The target is aldoketomutase from a Rhodospirillaceae bacterium.

Target sequence: MADGNGGMRIRHTMIRVSDLRRSIEFYTQLLGMDLMRTRENEARGERVAYVGYGNEYSNHALELVEMMVPPDEYVHGNTYGHVALLVPSVEEMSAELKKAGVEFVLEPHSPRPDNPNLIAFIRDPDGYEVELTERG

Starting binder: GVADLTPEELYKAIVSIADRIFKREGLLAYGEFMGKVPDAVEALGNNEEKVMAYYKAEDEMRLRIRAAR

Predicted structure:
């Protein structure tokens, strides 16, 4: 039932995207996430999708938000960092992402000489950085 | 109606409809359907077991959609 924190958890992390369909395809087809659901928020003028690994009840979702009336440009600024995904193999996933034309900020590499686990950084369709990590 | 369904009947109904929508109309139509179900359950005075039936249906559909990739 509840764990030692009363069931509290980070539920969603929201980012704004310029093209919801494109972002859903990126996160589901290329990063292997599941589309949980979509909705429209007419009061806020938003189209929303929730993507992540597993069901929404128990798992963190990336909340993708497209404005129905988009601004001339989205300004990311210099303060947001990235989300990190734990994946089975950074090397294998990176190879597939390169075939798909995904931009890499940092190619797969070990962050330390004695660490067999690789990391990589890619950009999503709107330029948000995503870190790929693997378990060791 | 939805208010008359047991949680198991609700689960089966959601999976049946969602699977048909996914197969006929694709992933985005599936997502839209799944987005409307929680509102319908809530409007009819949902309970915890019906909420869980929805998420169990999401789990089943996740497996089916992944298998179709």
């Amino acid at each position: 039932m509840a764990d030692g924190n009363g069931g509290m958890r980070i539920r969603h992390t929201m980012i704004r995207v310029s093209d919801l369909r494109r972002s859903i395809e990126f996160y589901t087809q290329l990063l292997g996430m599941d589309l949980m659901r979509t909705r429209e928020n007419e009061a806020r003028g938003e189209r929303v999708a929730y993507v992540g690994y597993g069901n929404e009840y128990s798992n963190h979702a990336l909340e993708l938000v497209e404005m129905m009336v988009p601004p001339d440009e989205y300004v990311h600024g210099n303060t947001y960092g990235h989300v990190a995904l734990l994946v089975p193999s950074v090397e294998e996933m990176s190879a597939e992402l390169k075939k798909a034309g995904v931009e890499f900020v940092l190619e797969p590499h070990s962050p330390r000489p004695d660490n067999p686990n690789l990391i990589a950084f890619i950009r999503d369709p709107d330029g948000y950085e995503v870190e790929l990590t693997e378990r060791g | 109606g939805v208010a008359d369904l047991t949680p198991e009947e609700l689960y089966k109904a959601i999976v049946s409809i969602a699977d048909r929508i996914f197969k006929r109309e694709g992933l985005l139509a599936y997502g839209e359907f799944m987005g409307k179900v929680p509102d319908a359950v809530e409007a009819l005075g949902n309970n915890e077991e019906k909420v869980m039936a929805y998420y169990k249906a999401e789990d089943e559909m996740r497996l089916r959609i992944r298998a179709a990739r």

Every structure and every effect on binding described here is computed, not measured.

## Trial 1: Gly31Ala

Gly31, in the binder's second helix, forms a backbone-to-backbone hydrogen bond with target Thr38. Engineered into the starting design, the first incumbent, Gly31Ala is predicted to loosen binding and is dropped. Alanine keeps the bond and adds contact with target Leu35 and Arg37. The helix probably lies so close to this strand that even a methyl group crowds it.

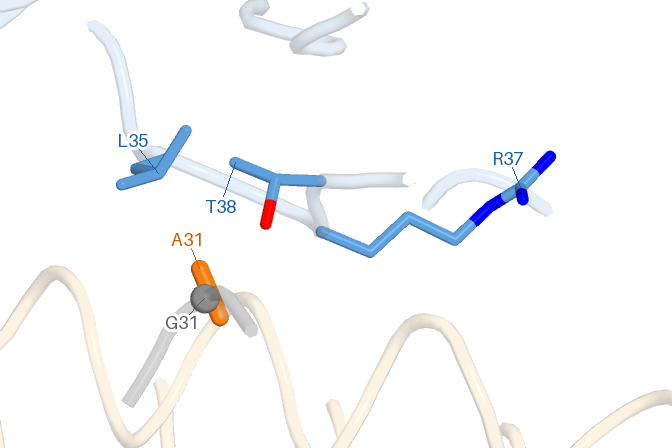
Gly31Ala beside target Leu35, Arg37 and Thr38, with the old side chain gray, the new one orange and target residues blue. The close-ups each come from a single predicted structure, whose polar contacts are dashed; the discussion ignores those that don't recur across predictions.

## Trial 2: Glu32Ser

The next binder residue, Glu32, hydrogen-bonds to target Thr38 through its backbone. Glu32Ser leaves predicted binding about unchanged, and the incumbent stands. Serine makes the same bond, which suggests that the main chain does the work here and the carboxylate adds little.

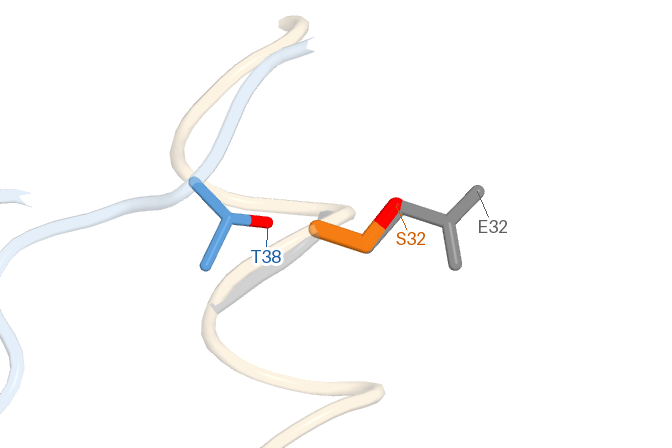
Glu32Ser next to target Thr38.

## Trial 3: Arg66Glu

Arg66, in the binder's third helix, forms a salt bridge with target Asp34 and a hydrogen bond to the backbone of target Gly32. The complex bearing Arg66Glu is predicted to be looser than the incumbent's, so arginine stays. Glutamate holds no lasting contact with the target. Losing the charge pair is the likely cause, perhaps compounded by placing one carboxylate near another.

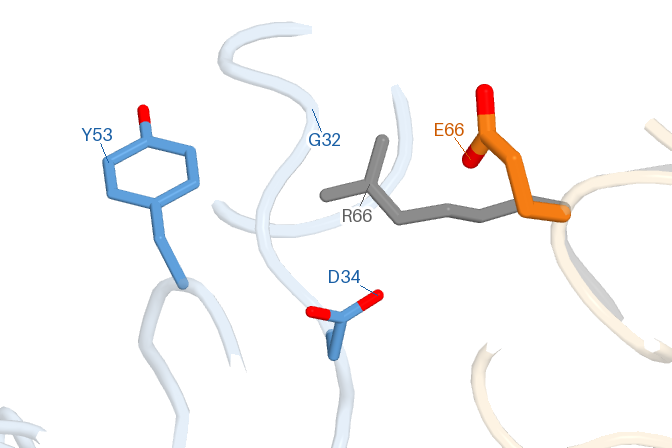
Arg66Glu with target Gly32, Asp34 and Tyr53.

## Trial 4: Leu28Ala

Leu28, in the binder's second helix, rests against Arg21 and Ile24 on a target helix. The computed verdict on Leu28Ala is a loss, and it is discarded. Alanine reaches neither residue, and an added hydrogen bond from the backbone of binder Gly31 to target Thr38 does not compensate. Leucine's length appears necessary to cover this nonpolar patch.

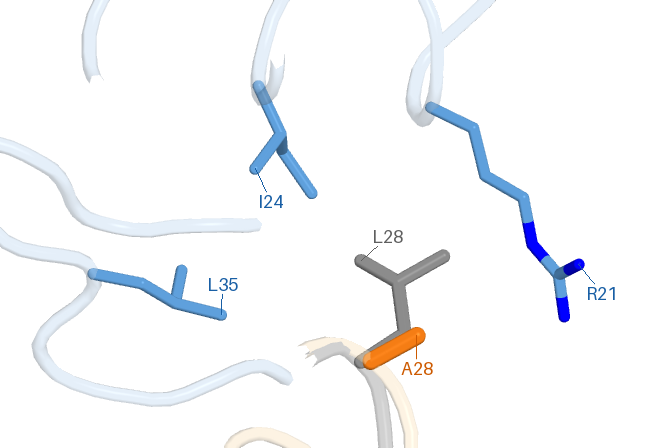
Leu28Ala facing target Arg21, Ile24 and Leu35.

## Trial 5: Arg66Ile

Arg66Ile puts a branched hydrocarbon in place of the binder arginine that engages target Asp34 and Gly32. In the incumbent, the mutation is predicted to loosen binding and is not kept. Isoleucine only grazes Asp34. Binder Arg62 takes up a salt bridge with that aspartate and binder Arg69 settles against Gly32, but neither seems to replace a positive charge at position 66.

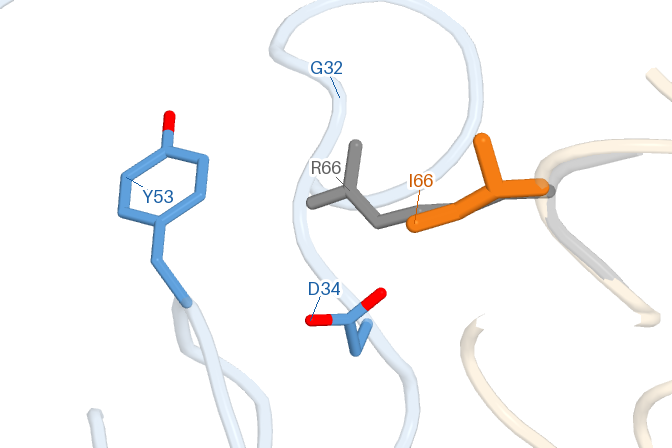
Arg66Ile near target Gly32, Asp34 and Tyr53.

## Trial 6: Glu58Gln

Glu58, in the binder's third helix, lies against target Met36 and Asn55 and hydrogen-bonds to the backbone of target Glu56, close to that residue's negative charge. Glu58Gln strengthens predicted binding, and the variant becomes the incumbent.

Glutamine still touches Asn55 and hydrogen-bonds to the backbones of Met36 and Glu56, as well as to the Glu56 side chain. Binder Arg62 also gains a salt bridge with target Asp34. The amide probably helps by removing charge repulsion and supplying a hydrogen-bond donor, with almost no change in shape.

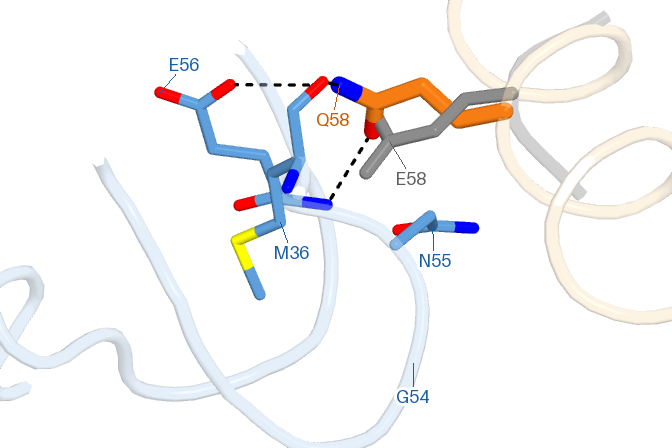
Glu58Gln among target Met36, Gly54, Asn55 and Glu56.

## Trial 7: Glu32Phe+Gly35Thr+Arg69Lys

Binder Glu32 bonds through its backbone to target Thr38, and binder Gly35 brushes target Arg37 and Thr38. Arg69, at the binder's C-terminus, hydrogen-bonds to the backbones of target Thr28, Gly32 and Met33. The complex bearing Glu32Phe+Gly35Thr+Arg69Lys is predicted to be far looser, and the incumbent remains. No reliable arrangement of the chains emerges. Added bulk beside the target strand or loss of the guanidinium group could be responsible, but the trial cannot separate them.

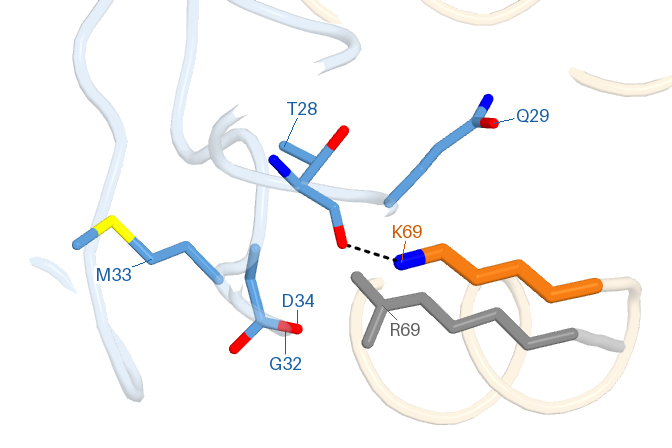
Arg69Lys with target Thr28, Gln29, Gly32, Met33 and Asp34.

## Trial 8: Leu27His

Leu27, in the binder's second helix, sits against target Thr28 and Leu35. Leu27His is computed to be a loss and is set aside. Histidine touches the same residues, so the contacts alone do not explain the result. A flat, polar ring may suit the hydrocarbon of Leu35 less well than another leucine does.

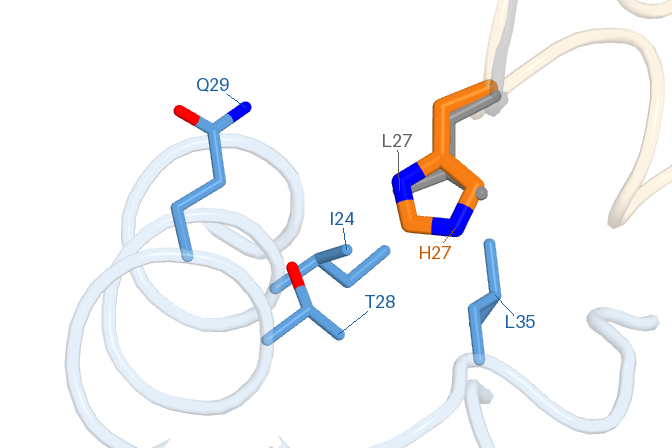
Leu27His beside target Ile24, Thr28, Gln29 and Leu35.

## Trial 9: Gly35Tyr

Binder Gly35, one helical turn beyond Gly31, makes only glancing contact with target Arg37 and Thr38. Introduced into the incumbent, Gly35Tyr is predicted to loosen binding greatly and is rejected. The model finds no dependable placement for the binder. There is probably little room for a side chain here, which would also fit the earlier variant containing Gly35Thr.

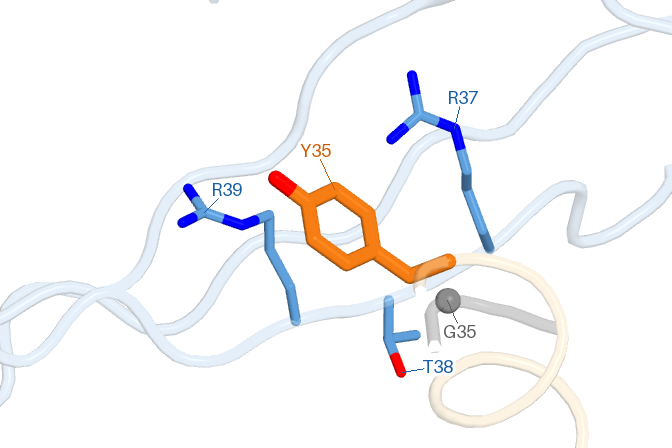
Gly35Tyr with target Arg37, Thr38 and Arg39.

## Trial 10: Arg62Ala

Arg62, in the binder's third helix, lies against target Asp34 and Gly54 and forms a salt bridge with Asp34. Arg62Ala is predicted to strengthen binding and joins Glu58Gln in the incumbent.

Alanine still touches Asp34. Binder Tyr55 gains contact with target Asn55, and binder Asp59 bonds to that residue's backbone, while binder Arg66 loses its bond to target Gly32 but keeps its salt bridge. A second arginine at Asp34 may be redundant, and the smaller residue may let the helix settle against the Asn55 loop.

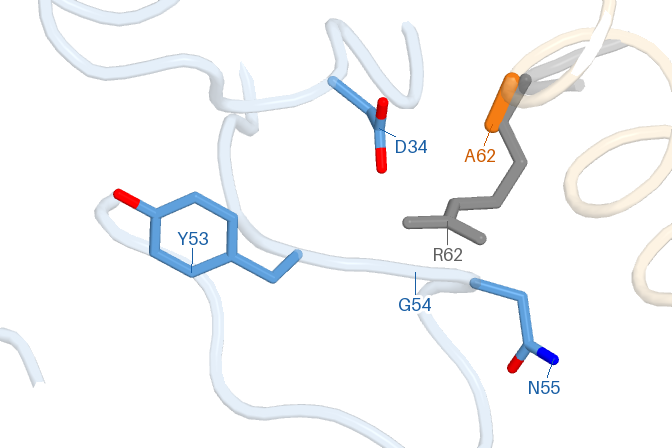
Arg62Ala near target Asp34, Tyr53, Gly54 and Asn55.

## Trial 11: Tyr54His+Asp59Gly+Arg66Val

In the binder's third helix, Tyr54 skims target Met36, Arg37 and Glu56, Asp59 hydrogen-bonds to target Asn55, and Arg66 pairs with target Asp34. The complex with Tyr54His+Asp59Gly+Arg66Val is expected to be much looser, so the incumbent holds. Its geometry cannot be predicted with confidence. Polar anchors are removed and glycine may destabilize the helix, though no single mutation can be blamed.

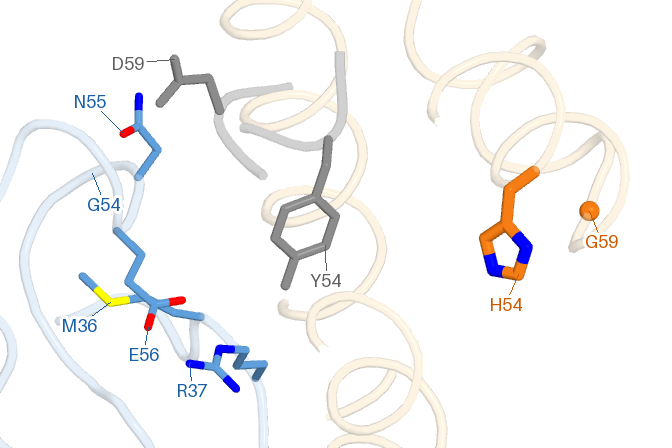
Asp59Gly and Tyr54His overlaid on the incumbent's pose, with target Met36, Arg37, Gly54, Asn55 and Glu56.

## Trial 12: Asp59Ser

Binder Asp59 rests on target Asn55 and hydrogen-bonds to both its side chain and its backbone. The computed verdict on Asp59Ser is neutral, and aspartate is retained. Serine keeps the side-chain bond, and the backbone of binder Tyr55 adds another to the same asparagine. A small polar group seems sufficient, with no need for a negative charge.

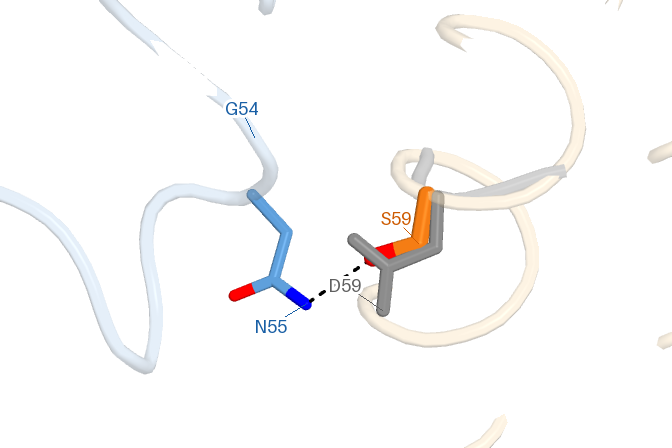
Asp59Ser beside target Gly54 and Asn55.

## Trial 13: Glu32Ala+Arg66Glu+Arg69Tyr

Binder Glu32 bonds to target Thr38, binder Arg66 pairs with target Asp34, and binder Arg69 bonds to the backbones of target Thr28, Gly32 and Met33. Built into the incumbent, Glu32Ala+Arg66Glu+Arg69Tyr is predicted to loosen binding sharply and is abandoned. Alanine preserves the backbone bond, but Glu66 has no stable partner and Tyr69 merely brushes target Gln29. Arg66Glu was unfavorable alone, and losing the terminal arginine's bonds plausibly adds to the cost.

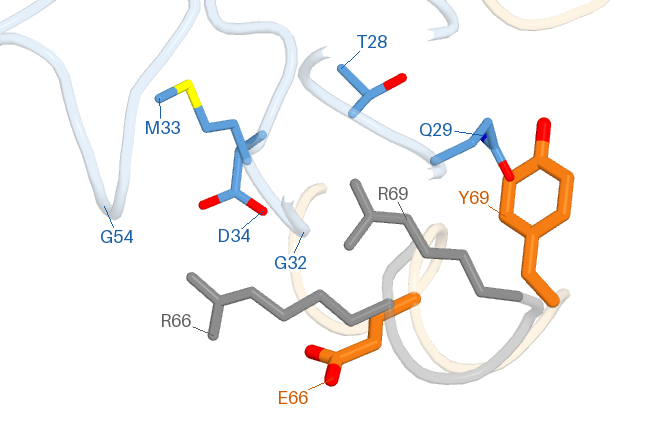
Arg69Tyr and Arg66Glu with target Thr28, Gln29, Gly32, Met33, Asp34 and Gly54.

## Trial 14: Arg66Ser

Arg66Ser places a small hydroxyl side chain where the binder forms its salt bridge with target Asp34. It weakens predicted binding and is not adopted. Serine makes no persistent contact, and binder Arg69 loses its hold on target Gly32. Acidic, nonpolar and small polar replacements have all fallen short, pointing to a need for arginine's charge and reach.

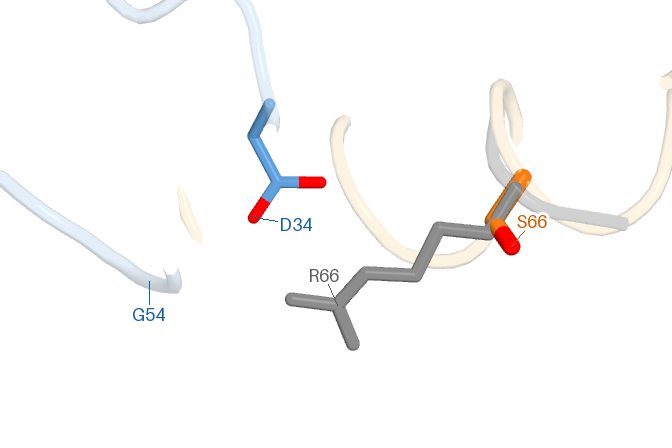
Arg66Ser near target Asp34 and Gly54.

## Trial 15: Ile17Thr+Pro38Ala+Val51Trp

Ile17, Pro38 and Val51 lie in the binder's first, second and third helices, respectively, and none is in steady contact with the target. The complex bearing Ile17Thr+Pro38Ala+Val51Trp is predicted to be tighter, and all three mutations enter the incumbent.

Ala38 just reaches target Arg37, while Thr17 and Trp51 make no lasting target contact, so the interface does not explain the gain. Replacing a helical proline or altering the binder's own packing might help, but no mutation can be credited individually.

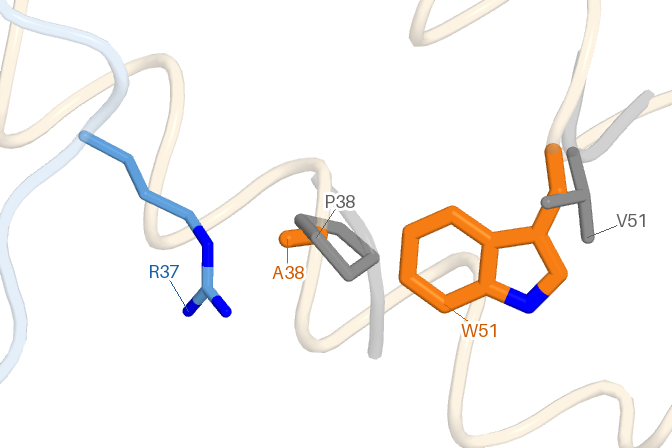
Pro38Ala and Val51Trp, shown with target Arg37.

## Trial 16: Met34Ser

Met34, in the binder's second helix, leans on target Arg37. Met34Ser is computed to be neutral, and the incumbent is unchanged. Serine still touches Arg37 and adds a hydrogen bond to the backbone of target Met36. That bond may offset whatever packing the longer methionine supplies.

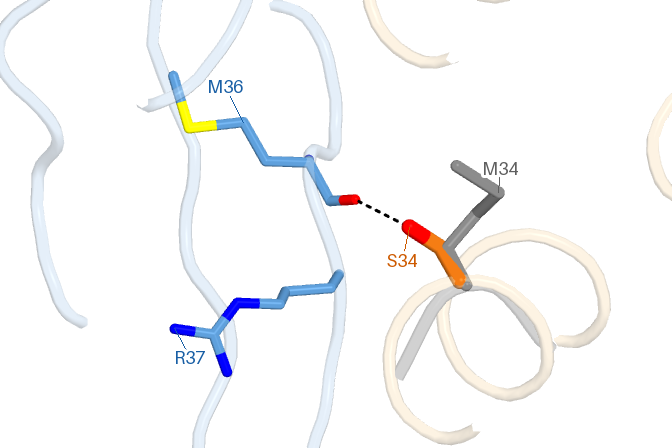
Met34Ser beside target Met36 and Arg37.

## Trial 17: Tyr30Ile+Tyr55Asn+Arg69Lys

Binder Tyr30 grazes target Leu35, and binder Tyr55 covers target Asn55, Glu56 and Tyr57. Binder Arg69 touches target Gly32 and bonds to the backbones of target Thr28 and Met33. Added to the incumbent, Tyr30Ile+Tyr55Asn+Arg69Lys is predicted to loosen binding markedly and is dropped.

Ile30 has no steady target contact, the new asparagine misses Glu56, and Lys69 only skims target Thr28 and Gln29. Binder Met52 leaves Tyr57, although binder Tyr54 gains a hydrogen bond to Glu56. Reduced cover of the loop and lost terminal bonds may both contribute.

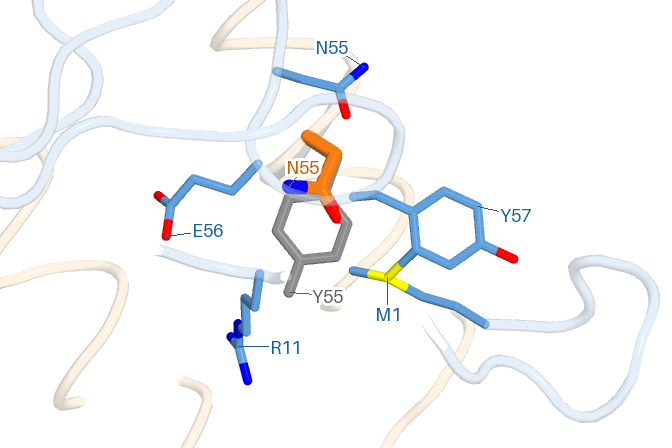
Tyr55Asn with target Met1, Arg11, Asn55, Glu56 and Tyr57.

## Trial 18: Leu28Met+Gly31Pro+Tyr55Phe

Binder Leu28 contacts target Arg21 and Ile24, binder Gly31 bonds to the backbone of target Thr38, and binder Tyr55 lies across target Asn55, Glu56 and Tyr57. Leu28Met+Gly31Pro+Tyr55Phe greatly weakens predicted binding and is discarded. No trustworthy model of the complex results. Proline is a natural suspect, since it distorts helices and adds bulk where alanine was already unfavorable, but its effect is not isolated.

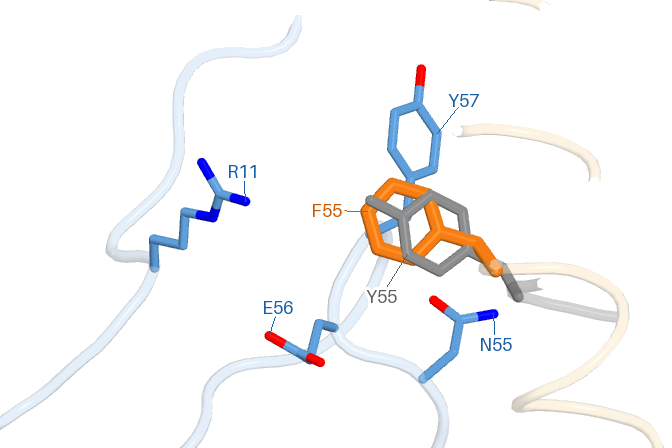
Tyr55Phe near target Arg11, Asn55, Glu56 and Tyr57.

## Trial 19: Gly31Met

Gly31Met puts a long, flexible side chain on the binder residue whose backbone bonds to target Thr38. The resulting complex is predicted to be far looser, and glycine stays.

Methionine keeps the bond and touches target Ile24, Leu35, Arg37 and Thr38, while binder Tyr30 and Ile65 gain contact with Leu35. However, binder Leu27 loses target Thr28, binder Leu28 loses Ile24, and binder Gln58 loses its bond to target Met36. The side chain probably wedges the helix out of position, at a greater cost than alanine's methyl group.

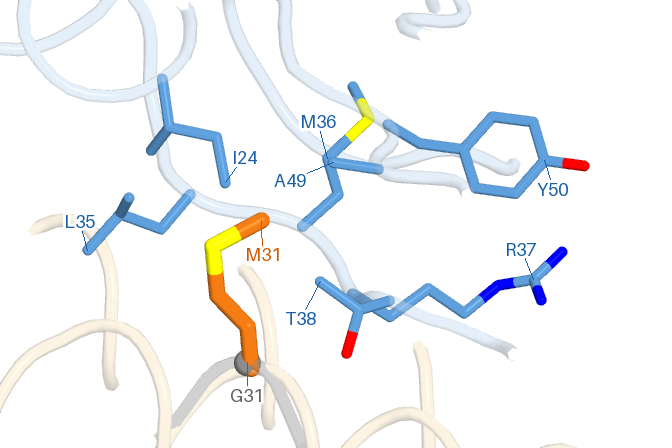
Gly31Met among target Ile24, Leu35, Met36, Arg37, Thr38, Ala49 and Tyr50.

## The final design

The best design carries Ile17Thr+Pro38Ala+Val51Trp+Glu58Gln+Arg62Ala. It is predicted to bind far better than the starting binder, with a confidently modelled interface.

Final binder: GVADLTPEELYKAIVSTADRIFKREGLLAYGEFMGKVADAVEALGNNEEKWMAYYKAQDEMALRIRAAR

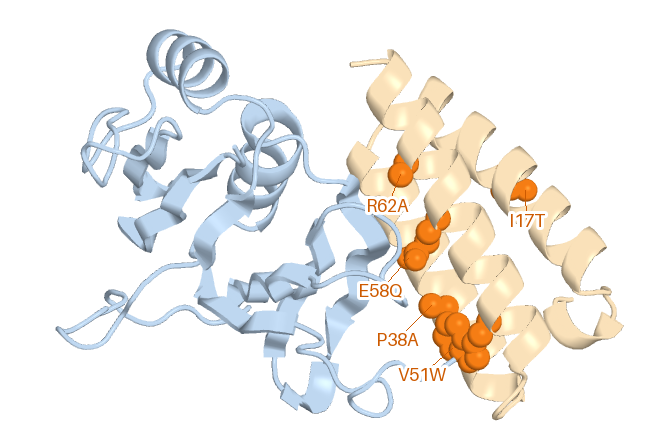
The final complex, with the target pale blue, the binder pale orange and side chains that differ from the start as orange spheres.

## What the target wants

The predictions favor a second helix lying close against the target strand from Leu35 to Thr38, with glycine at binder positions 31 and 35. Leucines at binder positions 27 and 28 suit the patch formed by target Arg21, Ile24, Thr28 and Leu35. Binder positions 32 and 34 are more permissive, each accepting serine.

On the binder's third helix, the predictions favor a neutral amide at 58 beside target Glu56, a small polar residue at 59 for target Asn55, alanine at 62, and arginine at 66 for target Asp34. Binder Tyr55, covering the loop from target Asn55 to Tyr57, and binder Arg69, bonding to the target backbone, also appear worth keeping, although both were changed only alongside other residues.

The predictions disfavor added bulk at the binder's two glycine positions, a shortened side chain at 28, histidine at 27, a negative charge at 58 and loss of the arginine at 66. Extra contacts offer no predicted benefit when they come at the expense of the close fit between helix and strand.